Q: The target is the SoxS protein from Paracoccus: MLALAVSAVPVGSAARAPADGIAPRGLALVMVDRAGCSFCDAWRREILPGYGAHAIGRALPLAVVPIDGPWPDGLVLDRAPQITPSFLILRDRVEIARLEGYPGARHFWAALDDLILAARPRGTG

The starting nanobody, numbered sequentially along its chain, is: EVQLVESGGGLVQPGGSLRLSCAASGRTFSTLSMAWFRQAPGQEREFVAGISRDGILKLYADSVRGRFTNSRDNSKNTLYLQMNSLRAEDTAVYYCAATETRGLFVSISPSGYDYWGQGTLVTVSS

Modelled complex:
């Protein structure tokens, strides 16, 4: 039997989904935005509507975080973002890659693909 | 403190090629994420090419994609920009930029980088 709450839906014996939308394990993309950011608005018009339908977007569940916070708990970032938009790839809530700035719709998905490929475990280099 | 010294700029005809180098010192080169920016007279610095500390993530501005190749040689502490099929609009002072990172990183904004070279002039003119 599921216990339902209006603002939260606990799942019986399963681990609760994180309230901030970022799973404790696995990959995620954090888009850091700010009100009045024209490149953030461009990304929201050009990328966001198709994000969940894109294969890369399905591999990188999205969270949008205002640069000024509140920031989700438990993230380990390389540095505080100072540029919007910024795109942080997390594995297990630890930043493993970052693209600062929106390179436009033609190149955004290719840039994410490169980030995912580069984030794969590497052998002795 | 990281010091960056660019070289390889000069005068070249349209369609020609140049290879820019950026020698880095002062910190462990393999911890640096690096980029090339350029500035034409009367314009703001614009992103040209970025490369992550391990050389795997590379990003190029639309205006240079397919013509310029960014690469790094960590054994020589040097970043390279191979510029082919040069055009008049590529005329600018080219700057090497760097910042220390733990992960993969590229920024298309100059503010993403802490360390800057003095620049090397590239002039493309017939």
């Amino acid at each position: 039997m599921l216990a339902l709450a209006v603002s939260a839906v606990p799942v019986g014996s399963a681990a609760r989904a994180p309230a901030d939308g970022i799973a404790p394990r696995g990959l995620a993309l954090v888009m850091v935005d700010r009100a009045g950011c024209s490149f953030c608005d461009a990304w929201r018009r050009e990328i966001l509507p198709g994000y969940g339908a894109h294969a890369i977007g399905r591999a990188l569940p999205l969270a949008v975080v205002p640069i000024d916070g509140p920031w989700p708990d438990g993230l380990v970032l390389d540095r505080a973002p100072q540029i919007t938009p910024s795109f942080l790839i997390l594995r297990d809530r630890v930043e493993i890659a970052r693209l600062e700035g929106y390179p436009g719709a033609r190149h955004f998905w290719a840039a994410l693909d490169d980030l995912i490929l580069a984030a794969r475990p590497r052998g002795t280099g | 403190e990281v010091q960056l010294v660019e070289s390889g700029g000069g005068l070249v005809q349209p369609g020609g090629s140049l290879r820019l180098s950026c020698a880095a010192s002062g910190r462990t080169f393999s911890t640096l994420s690096m980029a090339w920016f350029r500035q034409a007279p009367g314009q703001e610095r614009e992103f040209v090419a970025g490369i992550s500390r391990d050389g795997i993530l590379k990003l190029y501005a639309d205006s240079v994609r397919g013509r310029f190749t960014n690469s790094r040689d960590n054994s020589k502490n040097t970043l390279y920009l191979q510029m082919n099929s040069l055009r008049a609009e590529d005329t600018a002072v080219y700057y090497c930029a760097a910042t220390e990172t733990r992960g993969l990183f590229v920024s298309i904004s100059p503010s993403g980088y802490d360390y800057w070279g003095q620049g090397t002039l590239v002039t493309v003119s017939s």

A: Nothing here is measured in a lab; structures and outcomes alike are computed predictions.

Q: The first mutant has L to T at position 57, in CDR2, where leucine rests against target L115. What happens?

A: The edit is expected to enhance affinity, and this becomes the running best. T57 contacts target D114 as well as L115, and binder L104 now reaches target A119. A shorter, more polar side chain probably suits this partly charged helix surface.

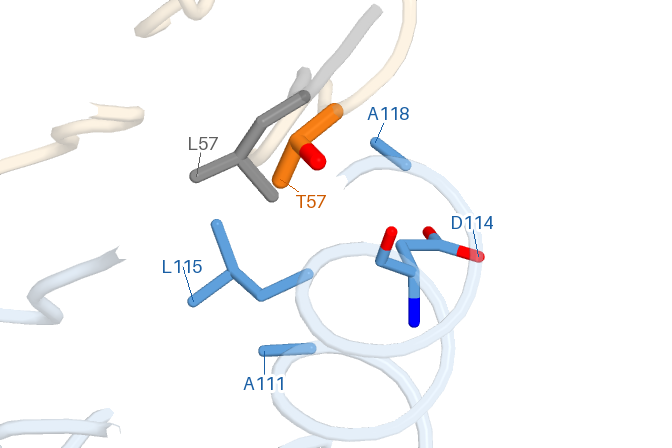
L to T at position 57 near target D114 and L115, with the old side chain gray, the new one orange and target residues blue. These views use one predicted model apiece and draw its polar contacts as dashes; a bond that most other predictions lack is treated as absent in the text.

Q: What about S to R at position 107, in CDR3? The serine hydrogen-bonds to target E100 and lies against it.

A: Binding is predicted to be much weaker, with no reliable pose. Arginine could pair with glutamate in principle, but may be too large here.

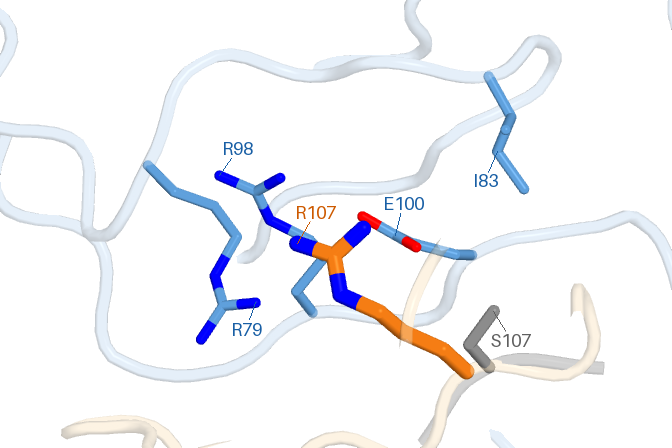
S to R at position 107, laid onto the earlier pose, near target R79 and E100.

Q: Next is R to Q at position 102, in CDR3. The arginine makes a salt bridge and a backbone hydrogen bond with target D78.

A: That is computed to be highly unfavorable. The nanobody adopts a different pose, with Q102 against target P24. Neutral glutamine cannot form the salt bridge, which likely helps anchor the loop.

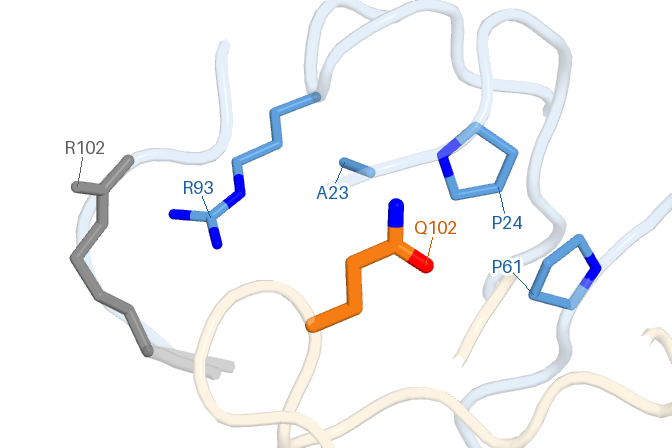
R to Q at position 102, with the old binder laid onto the new pose, near target A23 and P24.

Q: How about two CDR3 edits, V to I at position 106 and S to Y at position 111? V106 pairs its backbone with target R98 and E100, while S111 only grazes target Q82 and I83.

A: This mutant is predicted to bind more tightly, so both edits enter the running best. I106 keeps the backbone bonds and Y111 settles against target I83. Binder T99 gains packing with target R79, while binder L104 loses touch with target L115. Added hydrophobic contact may help, but neither edit can be credited alone.

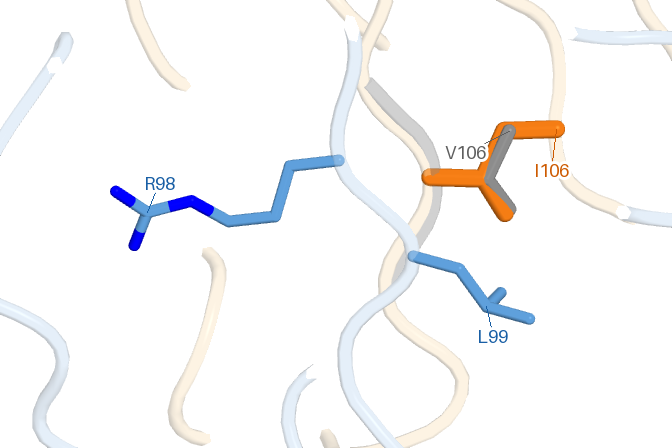
V to I at position 106, beside target R98 and L99.

Q: And G to P at position 112, in CDR3? The glycine sits at the fringe of target R79, I83 and E100.

A: Expect sharply reduced affinity. P112 makes a backbone hydrogen bond to target R79, but binder T99 stops packing there, and binder S107 loses its bond to target E100. Rigid proline probably distorts the loop.

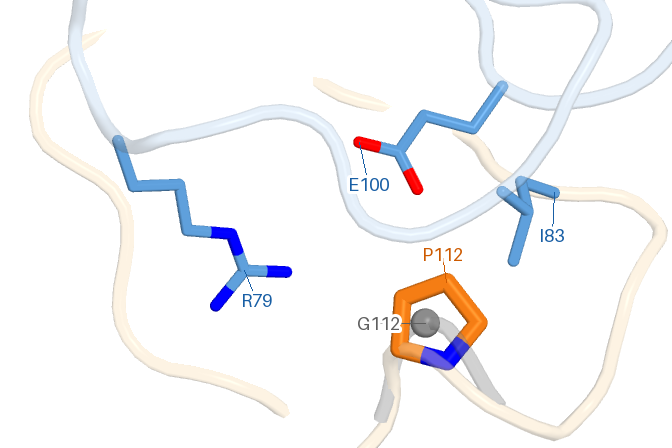
G to P at position 112, near target R79, I83 and E100.

Q: What does S to T at position 107 do to the serine's contact with target E100?

A: The edit is computed to be very unfavorable. Threonine keeps the hydrogen bond and packing, and binder T99 loses its packing with target R79. The contacts hardly explain so large an effect; perhaps even an extra methyl crowds the loop.

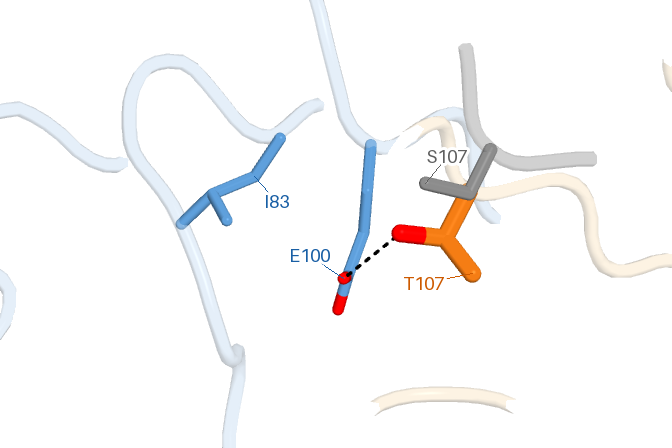
S to T at position 107, beside target I83 and E100.

Q: Suppose that partner of target E100 changes from S to K at position 107?

A: Far weaker binding is predicted, and no dependable pose emerges. As with arginine, a complementary charge apparently cannot make up for the bulk.

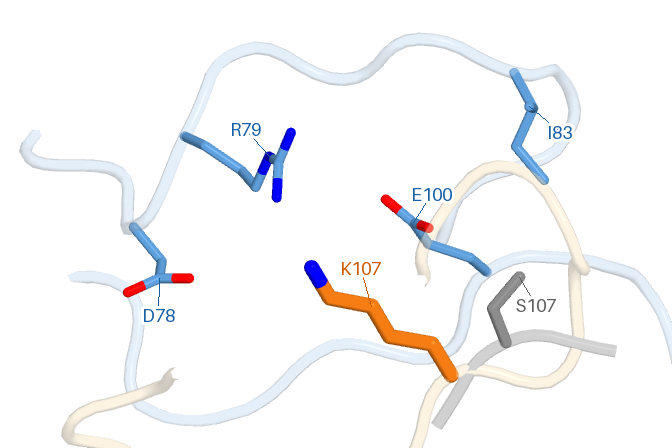
S to K at position 107, near target D78, R79 and E100.

Q: Now take L to N at position 104 with F to Y at position 105, both in CDR3. L104 pairs its backbone with target I96 and R98 and nestles against A97, A118 and A119. F105 lies on target R98 and E100.

A: Together they are expected to reduce affinity greatly. N104 retains only target A97 and R98. Y105 adds hydrogen bonds to target R79 and E100, but binder E100 and S107 lose theirs to those residues. Polar asparagine plausibly suits the alanine patch poorly, though the edits are not separated.

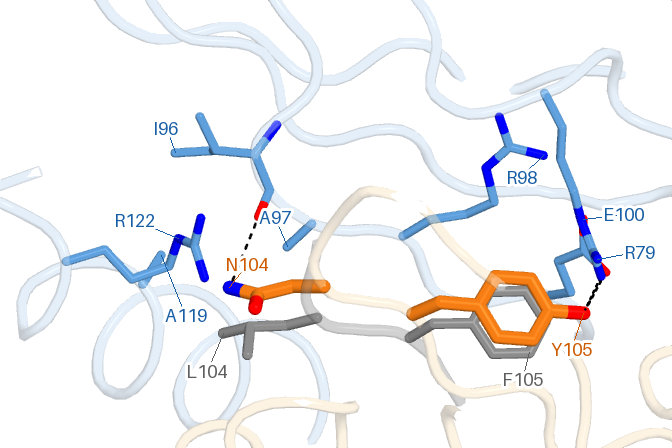
L to N at position 104 and F to Y at position 105, near target R79, A97, E100 and A119.

Q: What of G to D at position 103, where the CDR3 glycine just brushes target D78 and I96?

A: It is computed to be strongly unfavorable, leaving the pose uncertain. The loop may need glycine's flexibility or small size, and target D78 could also repel aspartate.

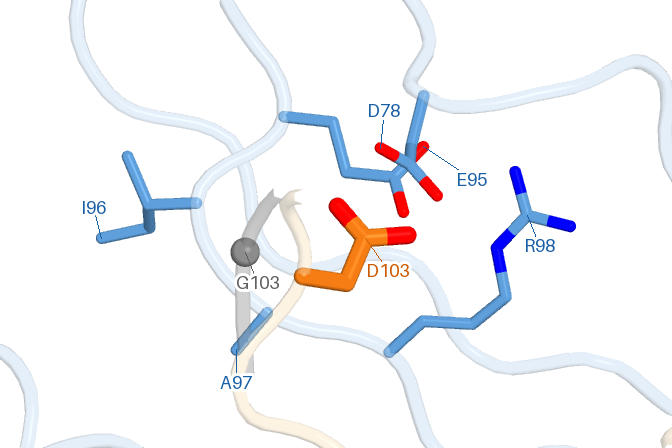
G to D at position 103, laid onto the earlier pose, near target D78 and I96.

Q: And S to D at position 107, replacing the hydroxyl that bonds to target E100?

A: Predicted binding is much weaker, without a trustworthy pose. Aspartate is larger and would likely put two negative charges together.

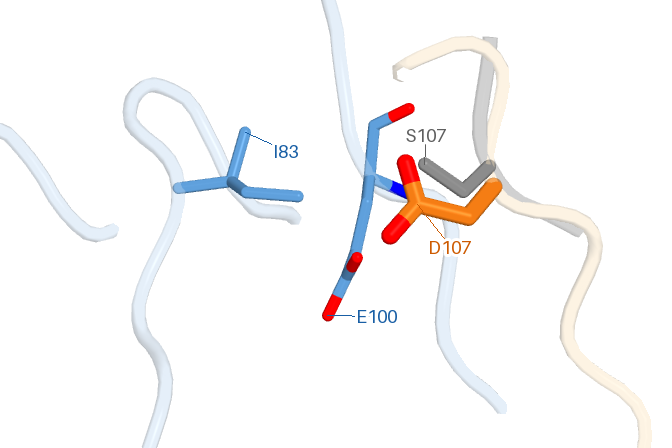
S to D at position 107, laid onto the earlier pose, near target I83 and E100.

Q: Consider S to L at position 107 plus G to S at position 112. S107 bonds to target E100, and G112 skims target R79, I83 and E100.

A: The pair is expected to reduce affinity severely, and no pose is convincing. Leucine adds bulk and removes the hydroxyl, which could suffice, but S112 may contribute.

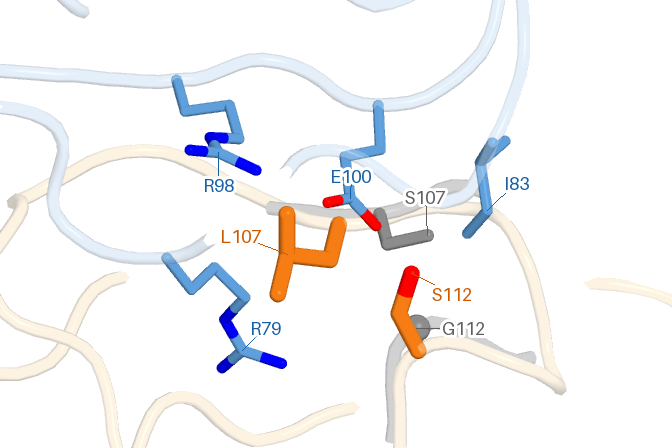
S to L at position 107 and G to S at position 112, laid onto the earlier pose, near target R79, I83 and E100.

Q: How does I to F at position 106 fare? The isoleucine's backbone bonds to target R98 and E100.

A: The computed effect is very unfavorable, with no clear placement on the target. Valine and isoleucine both branch near the backbone and favor strands; a bulky ring may disrupt that pairing.

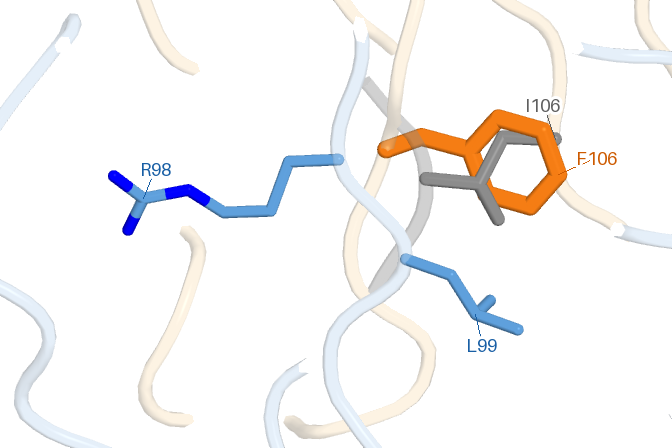
I to F at position 106, laid onto the earlier pose, beside target R98 and L99.

Q: What about S to N at position 107, the serine facing target E100?

A: This mutant is predicted to bind far more weakly and has no reliable pose. Asparagine can donate hydrogen bonds, so polarity alone seems insufficient; serine's small size probably matters.

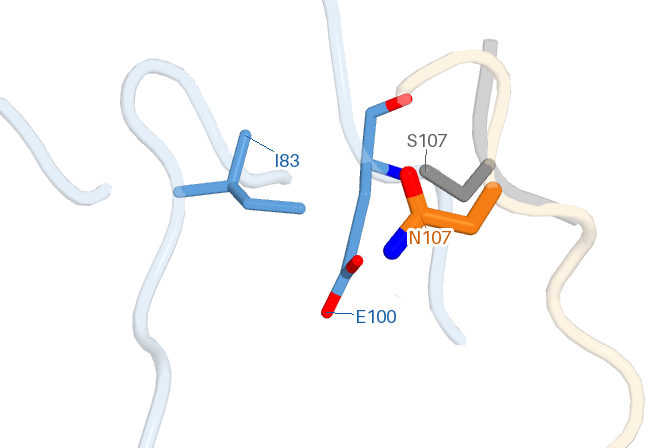
S to N at position 107, laid onto the earlier pose, near target I83 and E100.

Q: And F to H at position 105, where the ring lies against target R98 and E100?

A: That is computed to be favorable and joins the running best. H105 trades that packing for a hydrogen bond to target E100, while binder T99 loses its packing with target R79. A compact polar ring likely suits these charged surroundings.

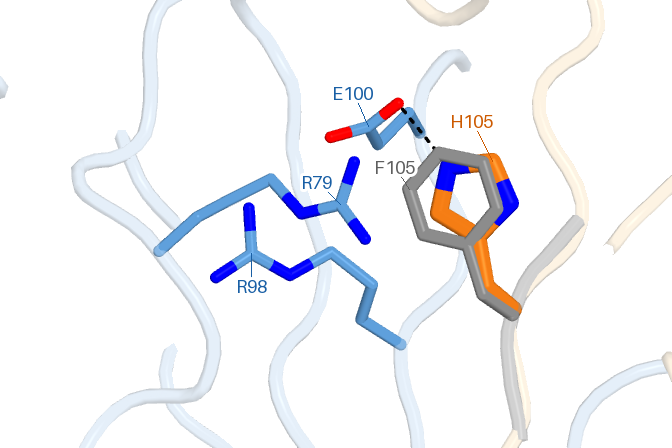
F to H at position 105, among target R79, R98 and E100.

Q: What follows from G to K at position 103 with S to G at position 109? G103 lightly touches target D78 and I96, and S109, also in CDR3, rests on target I83.

A: A large drop in affinity is expected. K103 presses against target D78 and I96, while G109 leaves I83 and only grazes target E100. Backbone bonds vanish between binder E100 and target R79, and between binder L104 and target I96. Position 103 may need glycine, but either edit could be responsible.

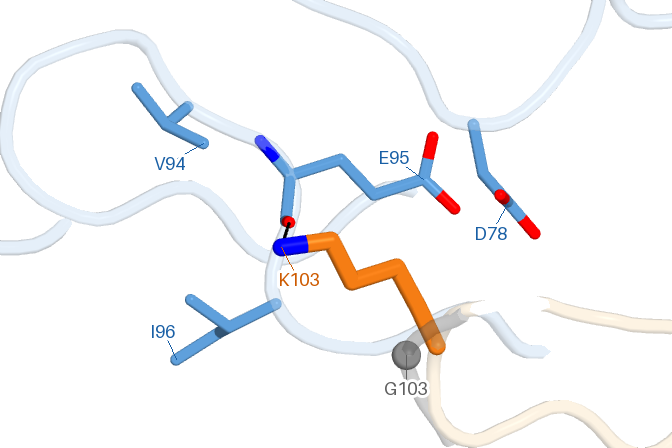
G to K at position 103, near target D78 and I96.

Q: How about T to S at position 101, in CDR3, with H to F at position 105? T101 has slight contact with target D78 and R79, and H105 hydrogen-bonds to target E100.

A: Weaker binding is predicted, so the running best stands. S101 stays as peripheral as threonine, and F105 lies against target R79, R98 and E100 without the hydrogen bond. That fits the earlier preference for histidine, though S101 may play a part.

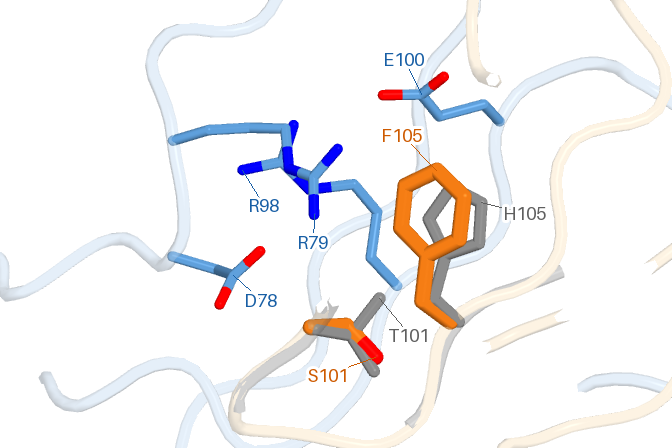
H to F at position 105 and T to S at position 101, near target D78, R79, R98 and E100.

Q: Which design is best overall?

A: The one carrying T57, H105, I106 and Y111, which is predicted to bind far more tightly than the start: EVQLVESGGGLVQPGGSLRLSCAASGRTFSTLSMAWFRQAPGQEREFVAGISRDGITKLYADSVRGRFTNSRDNSKNTLYLQMNSLRAEDTAVYYCAATETRGLHISISPYGYDYWGQGTLVTVSS

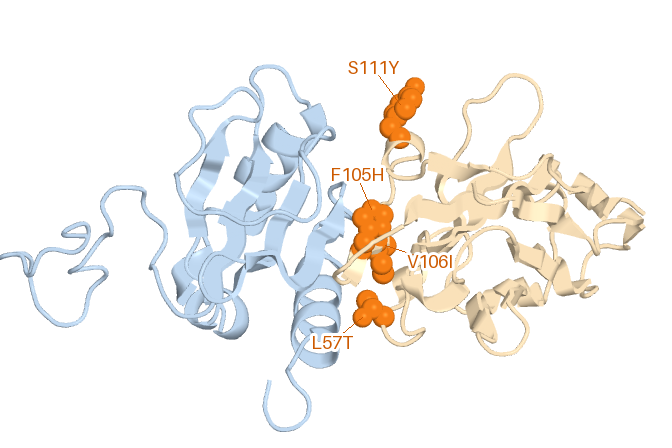
The final complex, with the target pale blue, the binder pale orange and side chains that differ from the start as orange spheres.

Q: What does this target want from a binder?

A: The predictions favor a CDR3 that pairs as a strand with target I96, R98 and E100, through the backbones of binder positions 104, 106 and 108. Along it, they favor leucine at 104 for the target's alanine patch, branched aliphatic residues at 106, and histidine at 105 and serine at 107 for hydrogen bonds to target E100.

Around that core, they favor binder R102 for target D78, T57 for target D114 and L115, and possibly Y111 for target I83. Binder D62 and R65 contact target H107, and binder T99 and E100 bond to target R79, but those positions are not varied.

The predictions argue against enlarging S107, placing a bulky ring at 106, removing the charge at 102, or replacing the glycines at 103 and 112.